Fitting a nanobody to an SCP2 domain

How can a binder cover oily side chains while satisfying the polar groups between them? This site on an SCP2 domain-containing protein from unclassified Theionarchaea poses that problem, mixing methionine-rich helices with amides, charges and exposed backbone.

Target: MTAEDVYKFLQMIVQQGNKKEDALKIMEEWVGPYHGKVLQVETDGKFYYVIITKKGAKAKEGEYPSPDIIFRAPSDLLMQIFTGRADPIEAIKKWEMVVVGNGHEMVPMNQMIMAIMMGL

Starting nanobody: EVQLLESGGGEVQPGGSLRLSCAASGFSLSDSMVSWYRQAPGKQREWVSTILPNDLKVYAESVKGRFTISRDNAKNTLYLQMSSLRAEDTAVYYCAKLDKFNIFGGKPLYSWGQGTLVTVKP

Here is the predicted structure of the unmutated complex.
């Protein structure tokens, strides 16, 4: 699997999330008083980010100046995690995936992903 | 309730082709991430392919270029078109839906079909 596959997965997540009322409510509550939340993904030398606002999400290429969370991992590992074939916590414990940022953002992010993926 | 039923397995010659089907009920394939897995005798279950709602298709390296995953949303049916079959492709093939993904750990939970046997004979 490649970095392009990771980007296509991020695009799918935002496309599905923007169509689901449950996911949109979680995004709105997560953003709260802020303008938005930004998830930076660094994989195989490529950079992508997801920006979440009260009105939905967008996936883009490149680096965001001050992301709320950064995920750094090989693209093959990320695709394994995304498709439920690898455990993200075990990857972090083994230093195969590095997460930088406020750990409290992980809970609402997981809730958003679960809401999107429960319908998948 | 999620239900998955595989069909289309059988015996084929090396180099032959088969099309597996997986009839789904209790959820919509058009909005789902669904996969094919296989398990050869005496081996662990192996991921084969996954299709996403945006039609992103991903394949294990061992089947890339030979297998094609697809779906028919009107029939709520997942397919695996297999070609250039080899002896190592002999396995019980399962379709699977990811039911639970939790970033806090634990094993992912899947709904599985009962499987369909593919045998590639010399």
């Amino acid at each position: 699997m490649t970095a392009e596959d990771v980007y296509k997965f991020l695009q799918m997540i935002v496309q599905q999330g923007n169509k689901k009322e449950d996911a949109l409510k979680i995004m709105e509550e997560w953003v709260g008083p802020y303008h938005g939340k930004v998830l930076q993904v660094e994989t195989d030398g490529k950079f992508y980010y997801v920006i979440i606002t009260k009105k939905g999400a967008k996936a883009k290429e490149g680096e965001y100046p001050s992301p709320d969370i950064i995920f750094r991992a090989p693209s093959d590992l990320l695709m394994q995690i995304f498709t439920g074939r690898a455990d993200p916590i075990e990857a972090i414990k083994k230093w195969e995936m590095v997460v930088v940022g406020n750990g409290h953002e992980m809970v609402p992010m997981n809730q958003m992903i679960m809401a999107i993926m429960m319908g998948l | 309730e999620v239900q998955l039923l595989e069909s289309g397995g059988g015996e084929v010659q090396p180099g032959g082709s088969l099309r597996l089907s997986c009839a789904a009920s209790g959820f919509s394939l058009s909005d789902s991430m669904v996969s094919w897995y296989r398990q050869a005798p005496g081996k662990q279950r192996e991921w084969v392919s996954t299709i996403l709602p945006n039609d992103l298709k991903v394949y294990a390296e061992s089947v890339k270029g030979r297998f094609t995953i697809s779906r028919d949303n009107a029939k709520n049916t997942l397919y695996l078109q297999m070609s250039s079959l080899r002896a190592e492709d002999t396995a019980v093939y399962y379709c699977a839906k990811l039911d639970k993904f939790n970033i806090f750990g634990g094993k992912p939970l899947y709904s599985w079909g009962q499987g369909t046997l593919v045998t590639v004979k010399p």

Every structure and effect described here is a computed prediction, not a measurement. Numbering is sequential along each chain and follows no antibody scheme. Substitutions are always in the binder, and each design is compared with the baseline, the best design so far.

Q: What follows from M to H at position 33 in CDR1, P to L at position 53 in CDR2 and L to Q at position 98 in CDR3?

A: The design ranks far lower. In the baseline, binder M33 touches target T83, P53 meets target M12 and L120, and L98 meets target G84. The altered complex cannot be placed reliably, so the cause stays unclear.

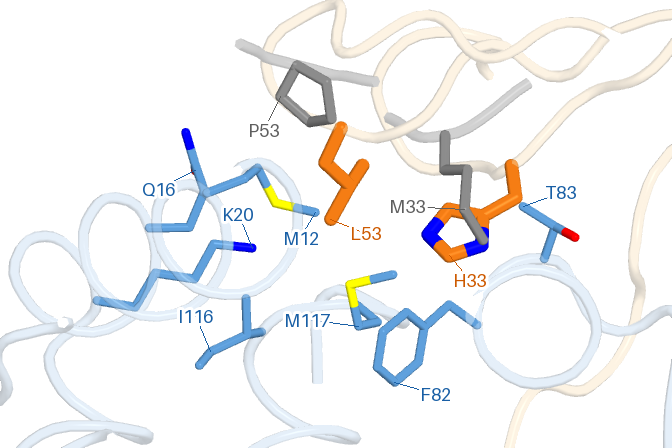
M to H at position 33 and P to L at position 53, old side chains gray and new orange, with target M12 and T83 in blue. Throughout, dashed lines are the polar contacts of just the one model drawn; some don't hold up in repeat predictions, and the text doesn't count them.

Q: What about P to A at position 53 with N to H at position 54?

A: It ranks lower. Alanine loses proline's contacts, while histidine trades a hydrogen bond to the target's K8 backbone for one to Q16. The pose shifts, suggesting that the original pair helps seat CDR2.

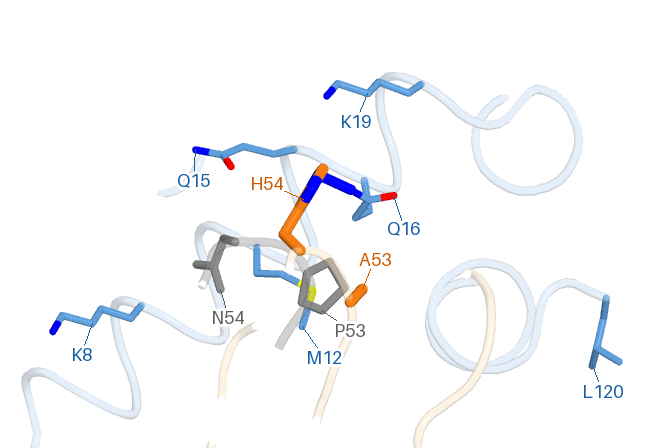
P to A at position 53 and N to H at position 54, near target K8, M12 and Q16.

Q: How does CDR3 take L to V at position 98 and I to N at position 103?

A: The ranking drops. Valine leaves target G84. Isoleucine lies against target P88, M109 and N110, whereas asparagine only grazes N110 and is probably too polar for this patch.

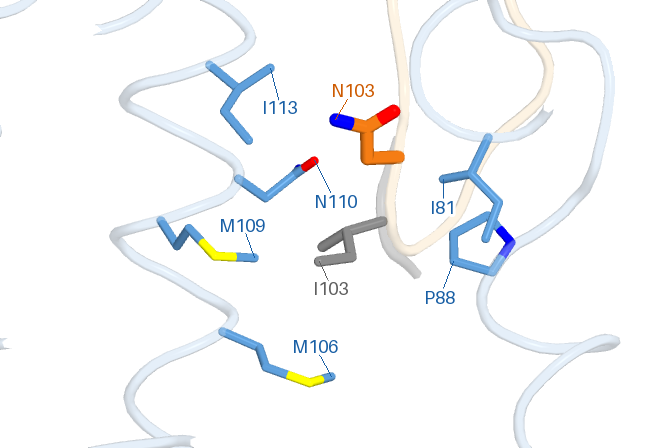
I to N at position 103, near target P88, M109 and N110.

Q: And K to Q at position 97 with I to F at position 103?

A: This design ranks about level, so the baseline stays. Glutamine loses lysine's hydrogen bond to the target's L120 backbone, while phenylalanine adds target M97 and M106. Loss and gain may cancel.

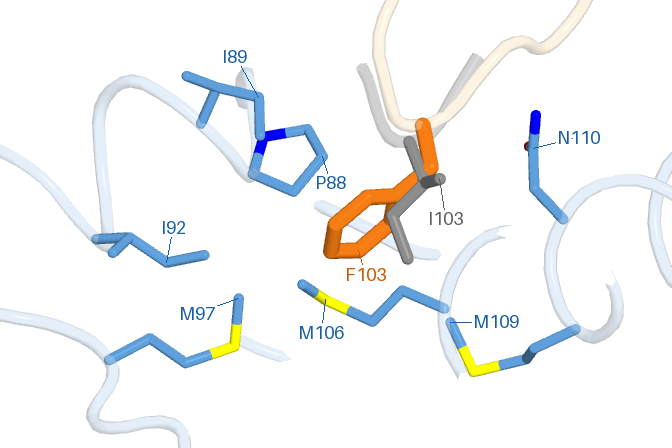
I to F at position 103, near target P88, M97 and M106.

Q: What comes of L to E at position 56 in CDR2 and N to F at position 102 in CDR3?

A: The pair ranks much lower. Phenylalanine reaches target M114, but glutamate scarcely meets target K8 despite their opposite charges, and binder N54 loses its bond there. Leucine's nonpolar packing may suit that lysine better.

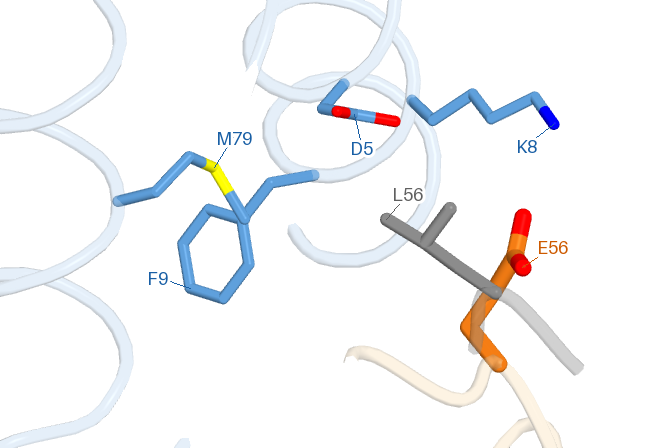
L to E at position 56, near target D5 and K8.

Q: How do S to H at position 32 in CDR1 and F to N at position 101 in CDR3 fare?

A: The ranking hardly moves, and neither is kept. Histidine hydrogen-bonds to the target backbone at G119, and asparagine does so at F82. Lost packing on target I81 and I113, and lost bonds from binder K97 and I103, may offset these gains.

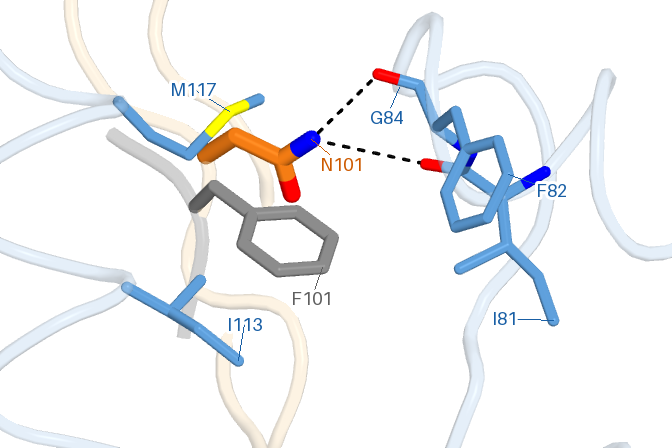
F to N at position 101, near target F82 and M117.

Q: What about M to D at position 33 with F to H at position 101?

A: It ranks far lower, with no dependable pose to inspect. Both substitutions make nonpolar contact residues polar, and burying a charge beside target T83 could be costly.

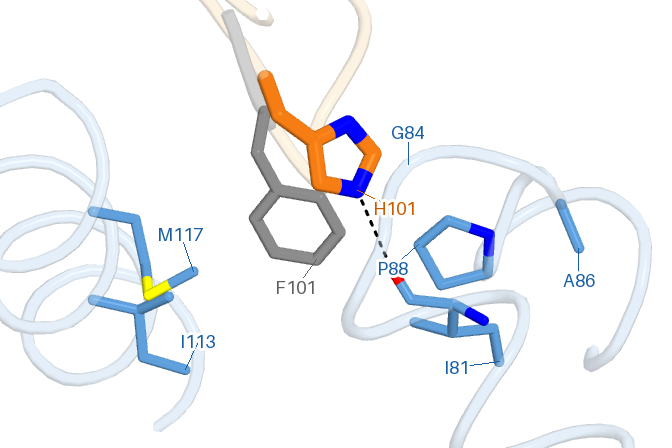
F to H at position 101, near target I81, I113 and M117.

Q: Further along CDR3, what do G to Y at position 105 and P to V at position 108 do?

A: They lower the ranking. Tyrosine only brushes target D87, and valine retains proline's contact with target G84, but binder S32 and K97 lose their hold on target L120. Glycine and proline may help shape the loop.

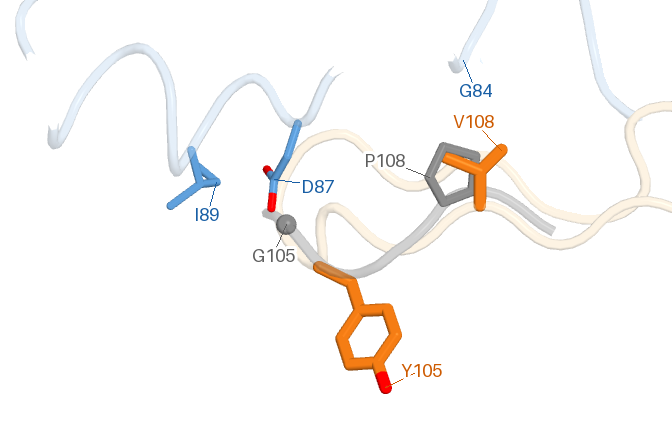
G to Y at position 105 and P to V at position 108, near target G84 and D87.

Q: What follows from V to L at position 58 in CDR2 and D to E at position 99 in CDR3?

A: The design ranks higher and becomes the baseline. The longer leucine keeps target M1 and also reaches M79, while neither acid at position 99 makes a lasting contact. Added nonpolar packing is a plausible cause, though the substitutions are not tested separately.

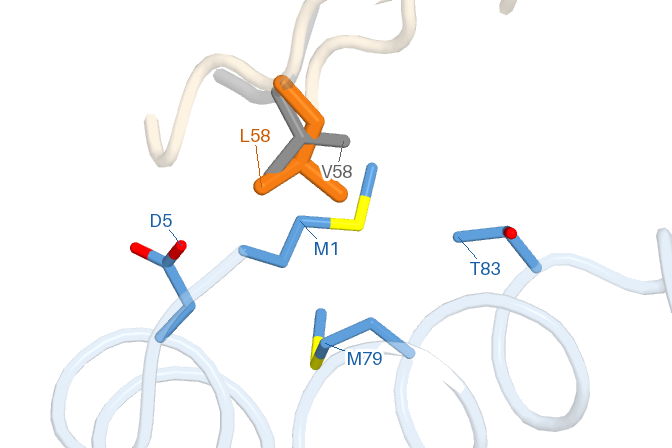
V to L at position 58, near target M1 and M79.

Q: How about P to Q at position 53, F to T at position 101 and F to Y at position 104?

A: Together they rank lower. Glutamine adds target Q16, but the small threonine gives up phenylalanine's packing on target I81, I113 and M117. Tyrosine exchanges target M109 and N110 for V107, and binder N102 loses a hydrogen bond to target N110. CDR3 appears less snug.

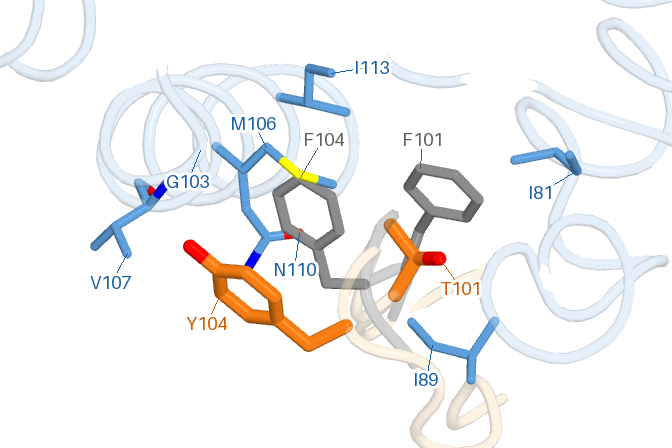
F to T at position 101 and F to Y at position 104, near target M106, V107 and I113.

Q: What comes of F to L at position 101 and Y to F at position 110, both in CDR3?

A: This ranks higher, and both carry forward. Leucine settles against target F82 in place of I81, I113 and M117. Lacking tyrosine's hydroxyl, phenylalanine replaces hydrogen bonds to the target's T83 and G84 backbone with packing on G84. The contacts alone do not explain the gain.

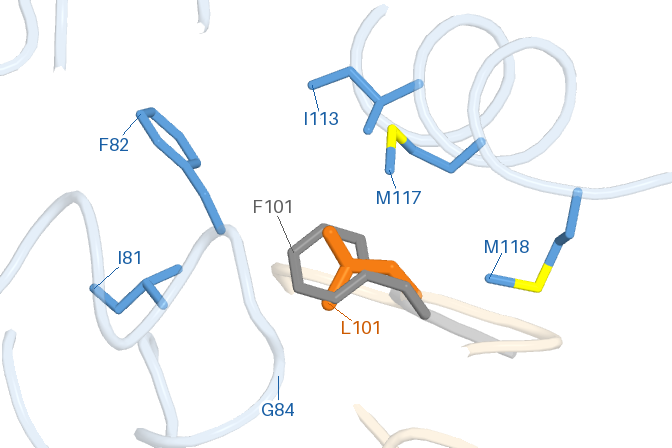
F to L at position 101, near target I81, F82 and M117.

Q: And I to P at position 103 with F to I at position 104?

A: The result ranks lower. Proline, which has no backbone NH, loses the hydrogen bond to target N110 as well as contact with P88. Where phenylalanine spans target F71, I89, M106, M109 and N110, isoleucine keeps only N110, probably leaving oily surface uncovered.

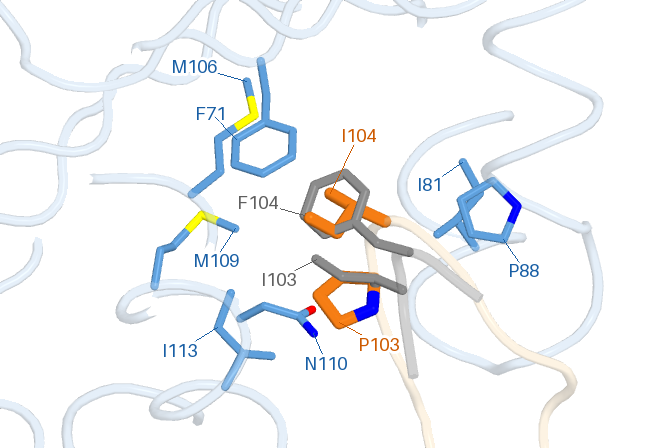
I to P at position 103 and F to I at position 104, near target P88, M106 and N110.

Q: What do N to H at position 54 and F to M at position 110 do?

A: The ranking falls. Histidine again leaves the target's K8 backbone for Q16, and flexible methionine fails to keep the ring's contact with target G84. Either loss could matter.

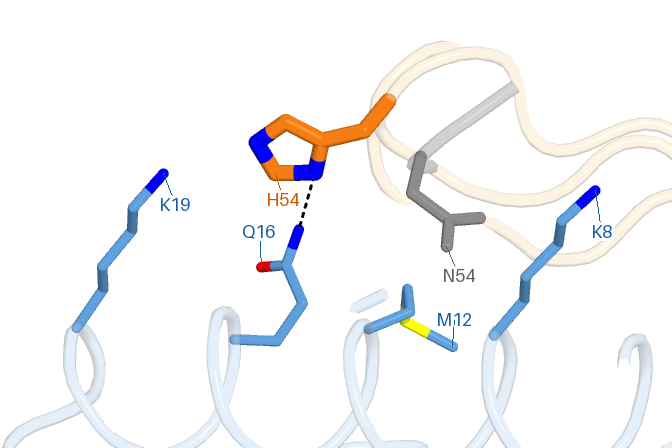
N to H at position 54, near target K8 and Q16.

Q: How do N to D at position 102, I to L at position 103 and F to L at position 104 fare?

A: They rank higher and join the baseline. Aspartate preserves the hydrogen bond to target N110 and the contact with M114. Binder L103 keeps its backbone bond while exchanging target P88 for M109, and binder L104 covers target M106, V107 and N110. Leucines may fit this helix better, but no single substitution can take the credit.

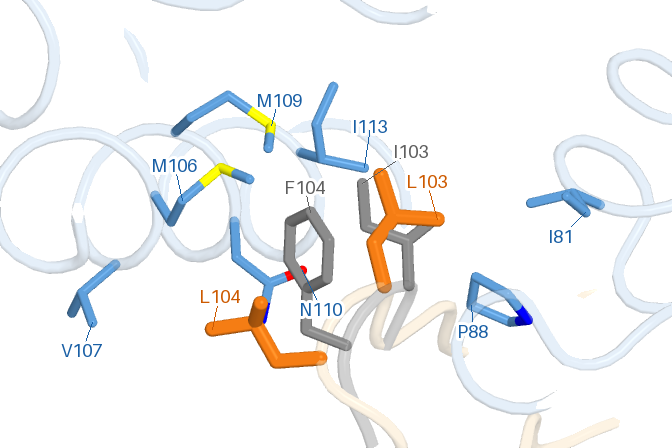
I to L at position 103 and F to L at position 104, near target M106, M109 and N110.

Q: What about L to F at position 58, L to F at position 103 and F to Y at position 110?

A: The design ranks far lower. Binder F58 adds target D5, binder F103 reaches target F71, I81, F82 and P88, and tyrosine bonds to the target's G84 backbone. Yet binder N54 loses its bond to target K8, and binder L56 leaves target D5, so the added bulk may displace CDR2.

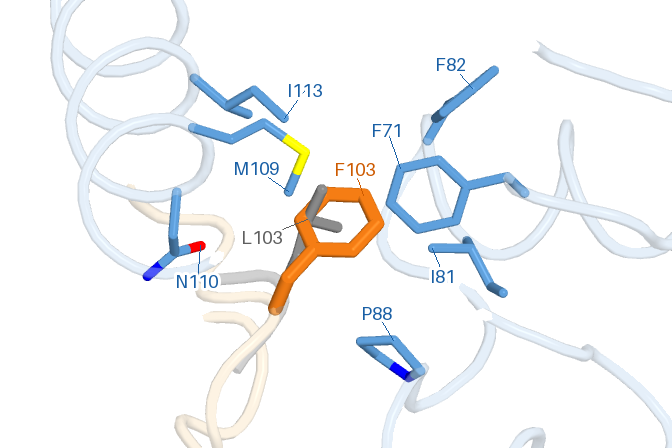
L to F at position 103, near target F71, F82 and P88.

The best design overall ranks far higher than the start. It carries L58, E99, L101, D102, L103, L104 and F110, and its interface is predicted with confidence.

Final nanobody: EVQLLESGGGEVQPGGSLRLSCAASGFSLSDSMVSWYRQAPGKQREWVSTILPNDLKLYAESVKGRFTISRDNAKNTLYLQMSSLRAEDTAVYYCAKLEKLDLLGGKPLFSWGQGTLVTVKP

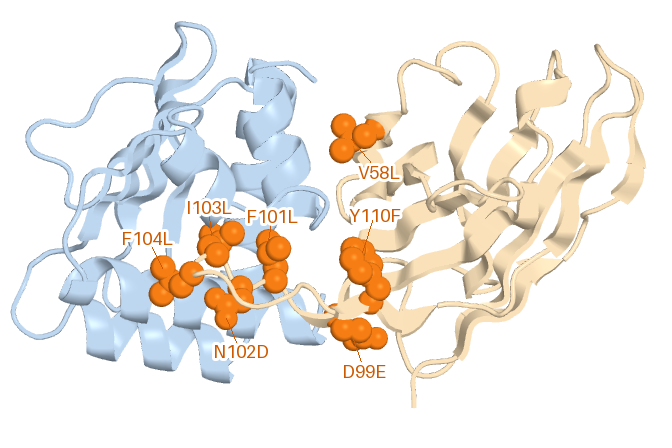
The final complex, target pale blue and binder pale orange, with side chains that differ from the start as orange spheres.

The predictions favor moderately sized nonpolar side chains on the binder: leucine at 58 against target M1 and M79, at 101 against target F82, and at 103 and 104 along the target helix from M106 to I113. Binder M33 covers target T83 and M117, while binder P108 and F110 rest on target G84. The favored polar anchors are binder N54, bonded to the target's K8 backbone, and binder D102 and the L103 backbone, both bonded to target N110.

Because the substitutions come in groups, the warnings are tentative. The predictions discourage replacing binder P53 or N54, putting acids at 33 or 56, placing asparagine or proline at 103, and adding several aromatic rings at once, even when they touch more of the target.